# Substitutions in a minibinder against a 4Fe-4S ferredoxin-type domain-containing protein

The starting design was an 85-residue helical minibinder that laid its second and third helices against a mostly helical face of the target, a 4Fe-4S ferredoxin-type domain-containing protein from Bacillaceae. All structures and binding outcomes here were computed, and none was measured.

Target sequence: MAHEQHQELIQTLHDCMAECNHCFDACLQEDDVKMMAKCIRLDRECADICNYLEQAISRNSPYVSDLAAVCAKICEDCGNECKKHDTDHCQKCAEACFKCAEACKKLA

Starting binder sequence: DAYLRRRLEELQEQQREIERVSAGSRPSDAPELLRQARAVQDPLTPVVFELNDNSDDEALVDEAFAVARRVSRGIRLWMEIIANQ

Folding the sequences together gives this model.
Amino acid sequence: MAHEQHQELIQTLHDCMAECNHCFDACLQEDDVKMMAKCIRLDRECADICNYLEQAISRNSPYVSDLAAVCAKICEDCGNECKKHDTDHCQKCAEACFKCAEACKKLA
Amino acid sequence: DAYLRRRLEELQEQQREIERVSAGSRPSDAPELLRQARAVQDPLTPVVFELNDNSDDEALVDEAFAVARRVSRGIRLWMEIIANQ
């Protein structure tokens, strides 16, 4: 039986993954793509760890706590990088990443 | 750089082949083309970042990002085709 907390966290992971994937693509399309290189990298890292953590939660992996700690750190790093840029996609990604980081810390 | 340049060239050629195949394709082929393009994007991404971090060859780094942009645009195109079916 899934707890309400697990479903809420899974939705938060999905939302963060979606925002990071969107931001990844949008940053690649910007004129000054090299300026966005750190953001692009962290978007990919964040989306990947969010996806992996969701799968780990779904399988009741004994490593969920450790993976949540890593996910929180990557999401904080992604949020901190994205907030430096004024574009709408970066600001929305930063908000989603910080929300996800807080949710992951509760599970760590 | 020689290894990363070779990998970039291989991945770029894979994307060009996907694009050549797509010219004769039907809209119903878009899901397979999308899967193929994602299979290029996954190994390409770390190559682009390694070049950006470690290469002094600015033209090569520019080309790496151009390849990444090209692959991303193709994925967006095929996703739009799928959404319109």

On binder helix 2, Phe49 rested against target Ile40 and Arg41, flanked by salt bridges from Asp42 to target Arg44 and from Asp53 to target Arg41. On helix 3, Val61, Asp62 and Phe65 gathered around target Lys34, while Arg69, Ser72, Arg73 and Arg76 made polar contacts along the target stretch from Asp25 to Glu30.

Each variant was made from and compared with the baseline, meaning the best design up to that point. All substitutions were in the binder.

## 1. F49L and M79K

Phe49 lay against target Ile40 and Arg41, whereas Met79 had no stable partner on the target. Together, the substitutions greatly increased predicted affinity, and both entered the baseline. Leu49 contacted target Ala37 and Arg41, binder Thr45 gained contact with target Phe24, and Lys79 stayed free. The smaller leucine may have let helix 2 seat better, although its effect was not isolated.

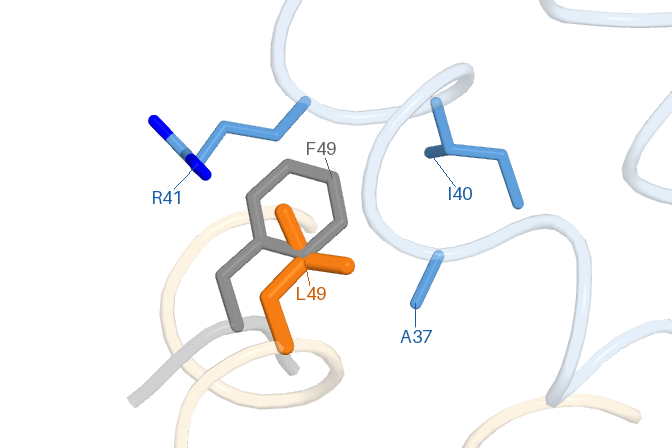
F49L beside target Ala37, Ile40 and Arg41, with the old side chain in gray, the new one in orange and target residues in blue. The close-ups each come from a single predicted structure, whose polar contacts are dashed; a bond that most other predictions lack is treated as absent in the text.

## 2. N52Q and F65Y

Asn52 grazed target Lys34 and Ala37, and Phe65 leaned on target Val33 and Lys34. Predicted binding was sharply reduced, and the variant was dropped. The binder adopted another pose, with Gln52 against target Lys38 and Tyr65 hydrogen-bonded to target Glu81, beside target Lys84 and His85. The original nonpolar site may have accommodated the tyrosine hydroxyl poorly, but Gln52 could also have contributed.

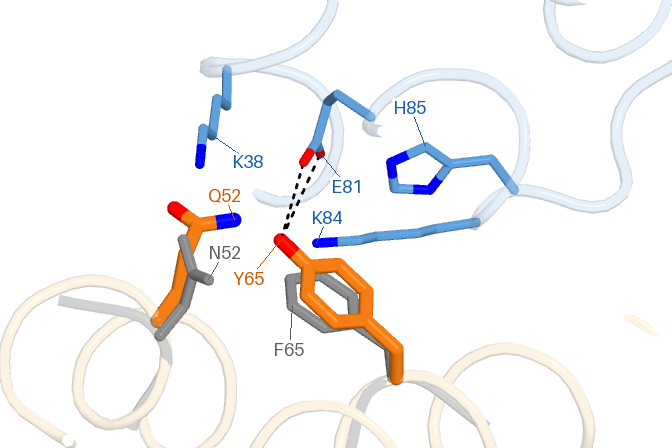
F65Y and N52Q with target Lys38, Glu81, Lys84 and His85, the old binder superimposed on the new pose.

## 3. F65I

This time only Phe65, the ring against target Val33 and Lys34, was replaced. Isoleucine was predicted to impair binding severely and was not kept. The binder could no longer be placed reliably. Hydrophobicity alone seemed insufficient here, perhaps because a short, branched side chain lacks the reach and flat face of a ring.

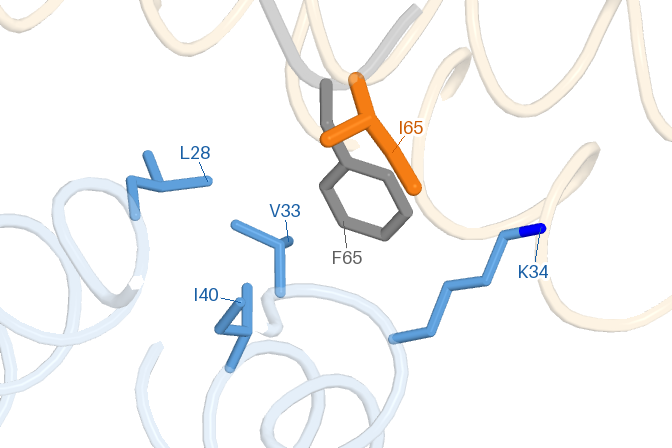
F65I with target Leu28, Val33, Lys34 and Ile40.

## 4. L49Q and S72M

Leu49 touched target Ala37 and Arg41, and Ser72 hydrogen-bonded to target Asp25. Predicted affinity decreased, so the baseline stood. In a different pose, Gln49 bonded to the backbone of target Lys34, and Met72 only brushed target Asp31 and Asp32. Either polarity at position 49 or bulk at position 72 could have displaced the binder.

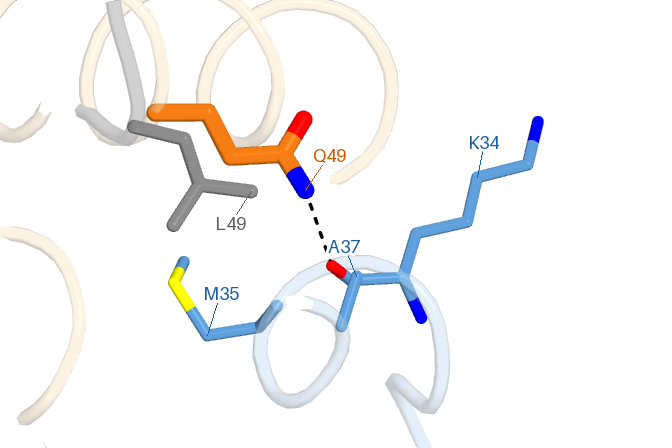
L49Q near target Lys34, Met35 and Ala37, the old binder superimposed on the new pose.

## 5. L49D and R69Q

Leu49 sat on target Ala37 and Arg41, while Arg69 bonded to the backbone of target Leu28 and lay along target Gln29. The pair was predicted to diminish binding greatly and was discarded. No dependable pose emerged. Burying a carboxylate in place of leucine is probably costly even near an arginine, though losing Arg69 may have mattered too.

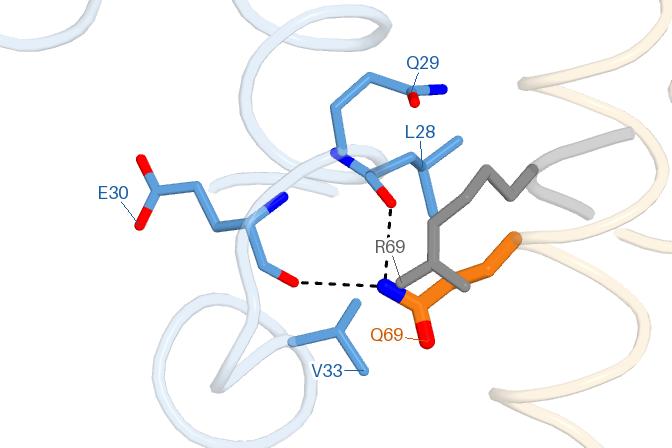
R69Q with target Leu28, Gln29, Glu30 and Val33.

## 6. D62Q and R73N

Asp62 formed a salt bridge with target Lys34, and Arg73 had only marginal contact with target Asp25 and Gln29. Predicted binding was reduced, and neither substitution was retained. Gln62 found no lasting partner, while Asn73 hydrogen-bonded to target Gln29. Binder Ser72 and Arg76 lost their bonds to target Asp25, which paired with binder Arg38 instead. The new polar contacts apparently did not make up for those lost.

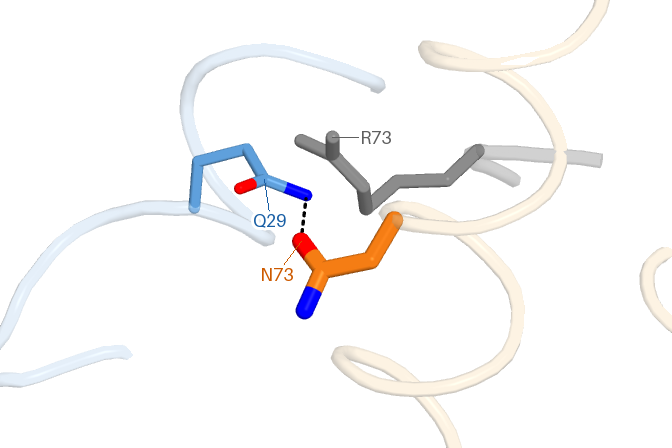
R73N next to target Gln29.

## 7. R76T

Arg76, on helix 3, formed a salt bridge with target Asp25. Threonine was predicted to improve binding and was carried forward. Thr76 hydrogen-bonded to target Gln29, binder Gln41 bonded to target Asp25, and binder Ser72 added backbone-mediated bonds with both. Binder Arg69 lost its bond to target Leu28. A shorter side chain may have allowed a closer fit worth more than the salt bridge.

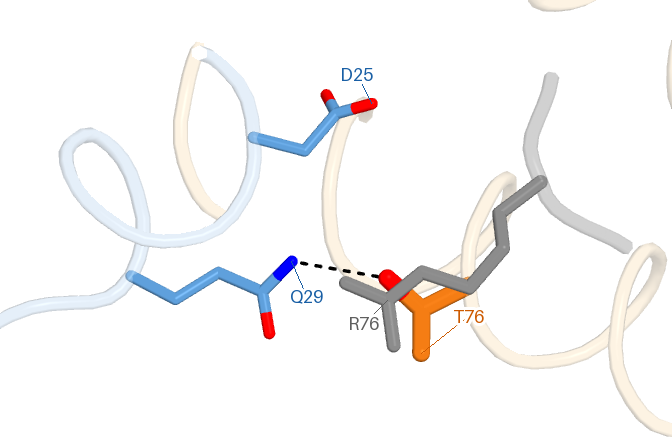
R76T with target Asp25 and Gln29.

## 8. L49Q

Leu49, still against target Ala37 and Arg41, was now changed alone. Predicted affinity decreased steeply, and leucine stayed. Gln49 kept contact with target Arg41 but not Ala37, while binder Asp42 gained a salt bridge to target Arg44. An amide probably suits the nonpolar surface of an alanine methyl and an arginine stem much less well than leucine does.

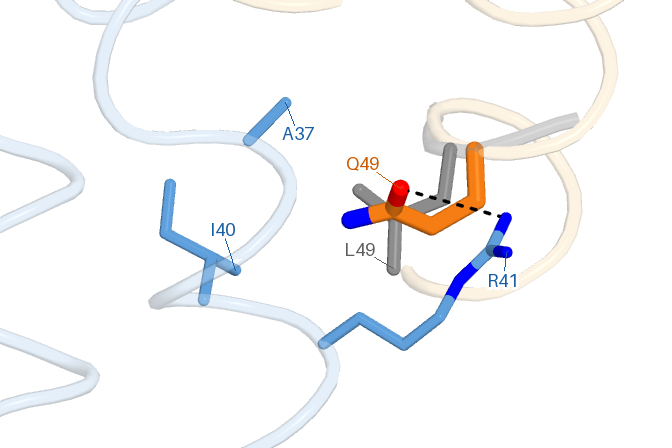
L49Q with target Ala37, Ile40 and Arg41.

## 9. L49Y and R69M

Leu49 covered target Ala37 and Arg41, and Arg69 rested on target Gln29. Replacing both was predicted to impair binding strongly, leaving the baseline as it was. The variant had no reliable pose, so contacts could not explain the result. Tyrosine may have been too large for the site, and methionine lacks arginine's charge and hydrogen-bond donors.

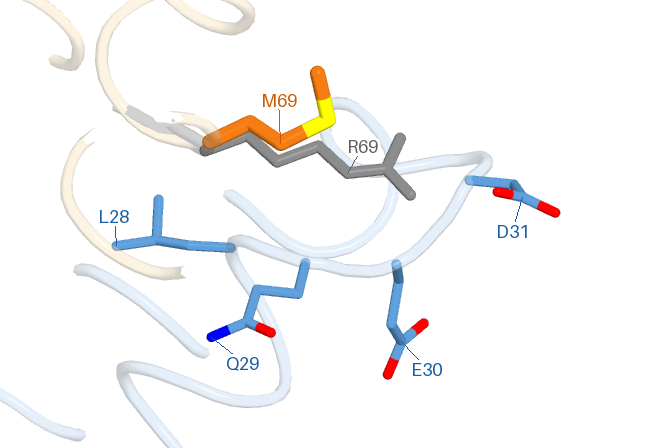
R69M with target Leu28, Gln29, Glu30 and Asp31, the variant superimposed on the earlier design's pose.

## 10. L49V

This substitution shortened the side chain facing target Ala37 and Arg41 while keeping it nonpolar. Predicted binding was greatly reduced, and valine was rejected. Val49 made no persistent contact and the pose shifted, separating binder Gln41, Thr45 and Asp53 from their respective interactions with target Asp25, Phe24 and Arg41. Leucine's reach thus seemed to hold much of helix 2 in place.

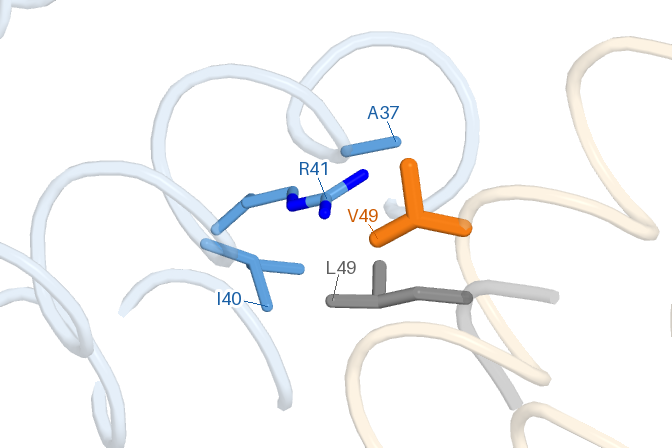
L49V with target Ala37, Ile40 and Arg41.

## 11. Q41I and F65W

Binder Gln41 touched target Phe24 and hydrogen-bonded to target Asp25, while Phe65 lay on target Val33 and Lys34. The combination was predicted to boost binding and became the baseline. Ile41 nestled against target Phe24 and Leu28, and Trp65 spanned target Val33, Lys34, Ala37 and Ile40. Binder Lys79 and Asp42 gained salt bridges to target Asp25 and Arg44, respectively, although binder Val61 left target Lys34. Broader nonpolar coverage plausibly helped, but neither substitution could be credited alone.

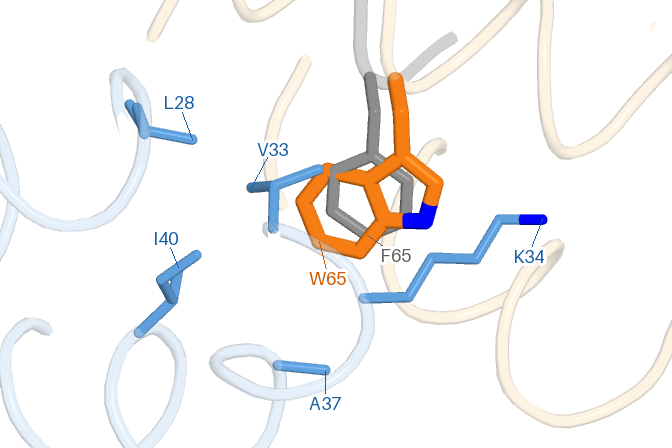
F65W with target Leu28, Val33, Lys34, Ala37 and Ile40.

## 12. R69T and K79H

Arg69 made backbone-mediated hydrogen bonds with target Gln29 and Glu30, and Lys79 paired with target Asp25. Predicted binding was essentially unchanged, and the baseline was kept. Thr69 touched target Leu28 and bonded to its backbone, His79 had no stable contact, and binder Trp65 also reached target Leu28. The lost interactions were apparently either modest or offset by the new ones.

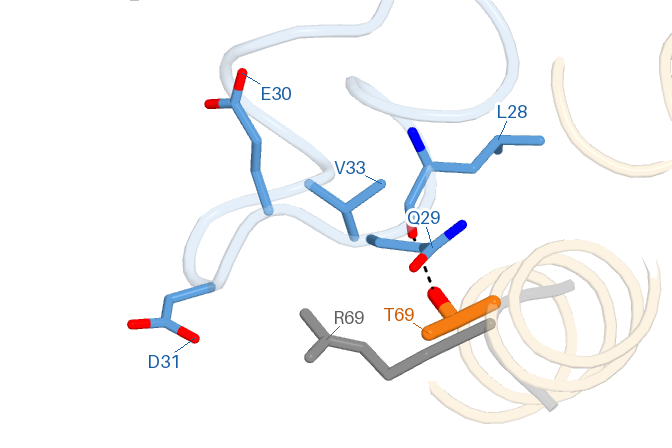
R69T with target Leu28, Gln29, Glu30, Asp31 and Val33.

## 13. D62P and A68G

Within helix 3, Asp62 paired with target Lys34 and Ala68 skimmed target Leu28. Predicted affinity decreased sharply, so both were left as they had been. Pro62 lost the salt bridge, while Gly68 remained in faint contact with target Leu28. Proline and glycine both tend to destabilize helices, so a weakened helix around binder Trp65 may have added to the cost of the lost charge pair.

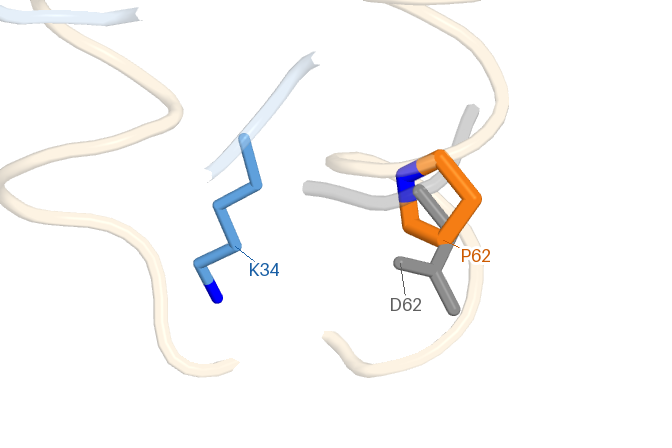
D62P next to target Lys34.

## 14. W65F and S72R

Trp65 covered target Val33, Lys34, Ala37 and Ile40. Ser72 sat against target Leu28, bonding to target Gln29 and the backbone of target Asp25. This variant was predicted to diminish binding severely and was set aside. It gave no trustworthy pose. Arginine may have been too bulky for the close approach at position 72, though the smaller ring was a possible cause as well.

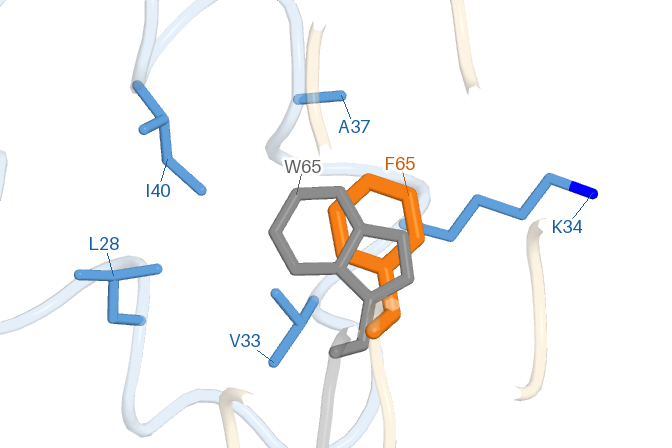
W65F with target Leu28, Val33, Lys34, Ala37 and Ile40.

## 15. R73L

Arg73 made only glancing contact with target Gln29. With leucine, predicted binding stayed about the same, and the substitution was not adopted. Leu73 and binder Arg69 both settled against target Gln29, but Arg69 lost its hydrogen bonds to target Gln29 and Glu30. Position 73 appeared peripheral, with little to gain from added nonpolar contact.

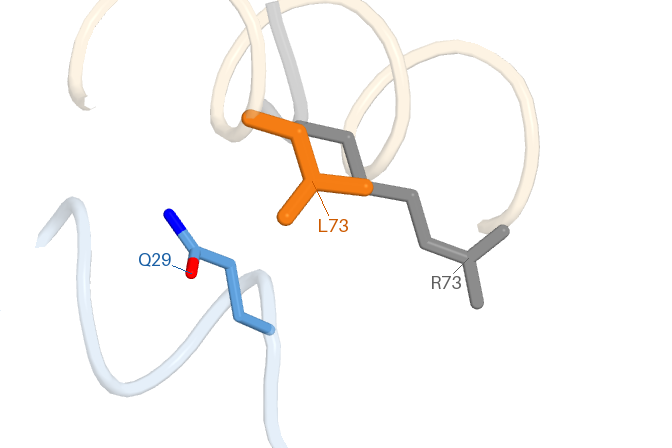
R73L next to target Gln29.

## 16. S72G

Glycine removed the serine side chain from a position that touched target Leu28 and hydrogen-bonded with target Asp25 and Gln29. Predicted affinity increased, and Gly72 joined the baseline. It made only light contact with target Leu28 and Gln29, so the contacts did not explain the gain. Relief of crowding is one possibility, consistent with the poorer predictions for the variants carrying methionine or arginine here.

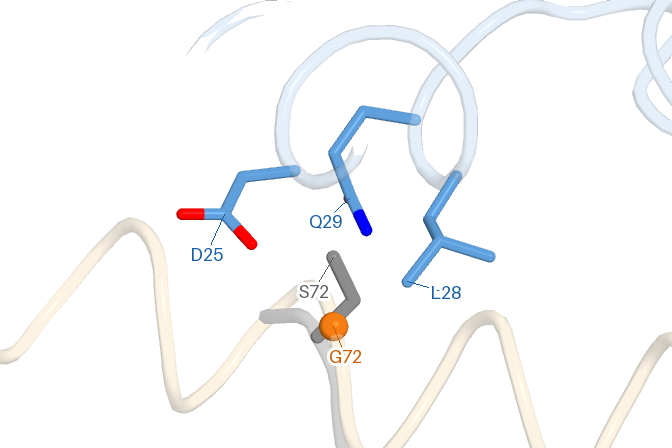
S72G with target Asp25, Leu28 and Gln29.

## 17. W65F

Trp65, spanning target Val33, Lys34, Ala37 and Ile40, was now replaced on its own. Predicted binding was about unchanged, and tryptophan remained. Phe65 kept those contacts except target Ile40, and binder Arg69 gained a salt bridge to target Asp31. Either ring seemed adequate. This suggested that S72R drove the loss in variant 14 and that Q41I contributed to the gain in variant 11, although the baselines differed.

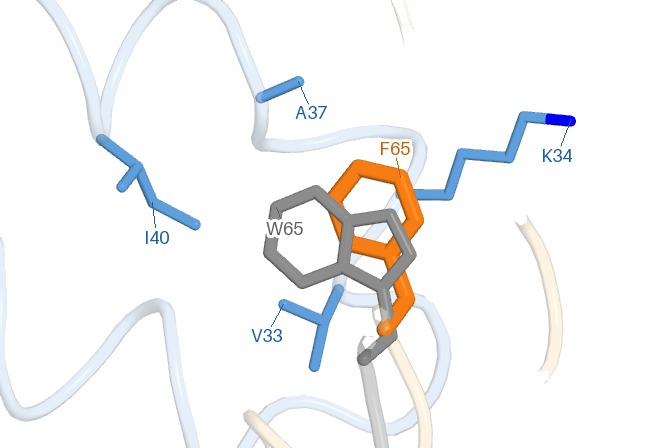
W65F with target Val33, Lys34, Ala37 and Ile40.

## 18. D53E

Asp53, on helix 2, formed a salt bridge with target Arg41. Lengthening it to glutamate left predicted affinity much the same, and aspartate was retained. Glu53 had no consistent target contact, which suggested that this bridge contributed little, as is common for charge pairs exposed to water.

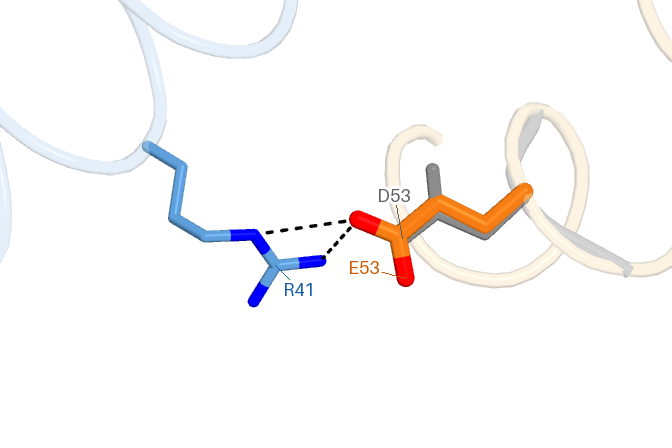
D53E next to target Arg41.

## 19. R69E and K79I

Arg69 hydrogen-bonded with target Gln29 and Glu30 and touched target Val33, while Lys79 paired with target Asp25. The substitutions were predicted to impair binding greatly and were not kept. No pose could be assigned with confidence. Since variant 12 had tolerated losing both basic residues, repulsion between Glu69 and target Glu30 and Asp31 was a plausible cause, though Ile79 was not tested separately.

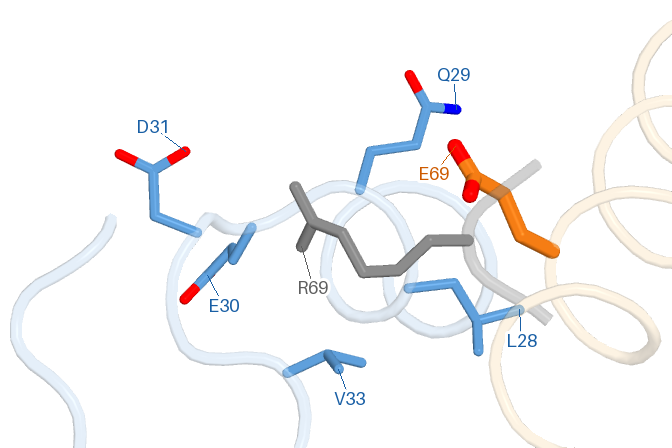
R69E with target Leu28, Gln29, Glu30, Asp31 and Val33.

## The resulting design

The best design was variant 16, carrying Q41I, F49L, F65W, S72G, R76T and M79K. Its predicted binding was greatly improved over the start, and its interface was modelled with confidence.

Final binder sequence: DAYLRRRLEELQEQQREIERVSAGSRPSDAPELLRQARAVIDPLTPVVLELNDNSDDEALVDEAWAVARRVGRGITLWKEIIANQ

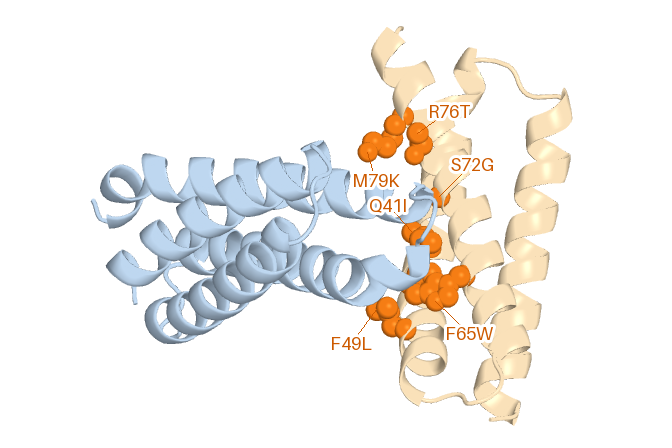
The whole final complex, with the target in pale blue, the binder in pale orange and side chains that differ from the start as orange spheres.

## What this target wants from a binder

The predictions favored a nonpolar core shared between helices 2 and 3. Binder position 49 did best with leucine against target Ala37 and Arg41. Position 65 suited tryptophan or phenylalanine over target Val33, Lys34 and Ala37. Binder Ile41 and Thr45 extended the core to target Phe24, with Ile41 also reaching target Leu28. Facing the target stretch from Asp25 to Gln29, small residues were favored: glycine at position 72 and threonine at 76.

Around the core, the best model paired binder Asp62 with target Lys34, and binder Arg38 and Lys79 with target Asp25. Asp62 seemed worth keeping, although it was only ever changed alongside another residue. Positions 53, 73 and 79 each tolerated a substitution, and position 69 accepted arginine or threonine.

The predictions argued against glutamine or valine at position 49 and isoleucine at 65. Less certainly, because the evidence came from paired substitutions, they disfavored aspartate or tyrosine at 49, tyrosine at 65, bulk at 72, proline within helix 3, and a negative charge at 69 facing the target's acidic loop.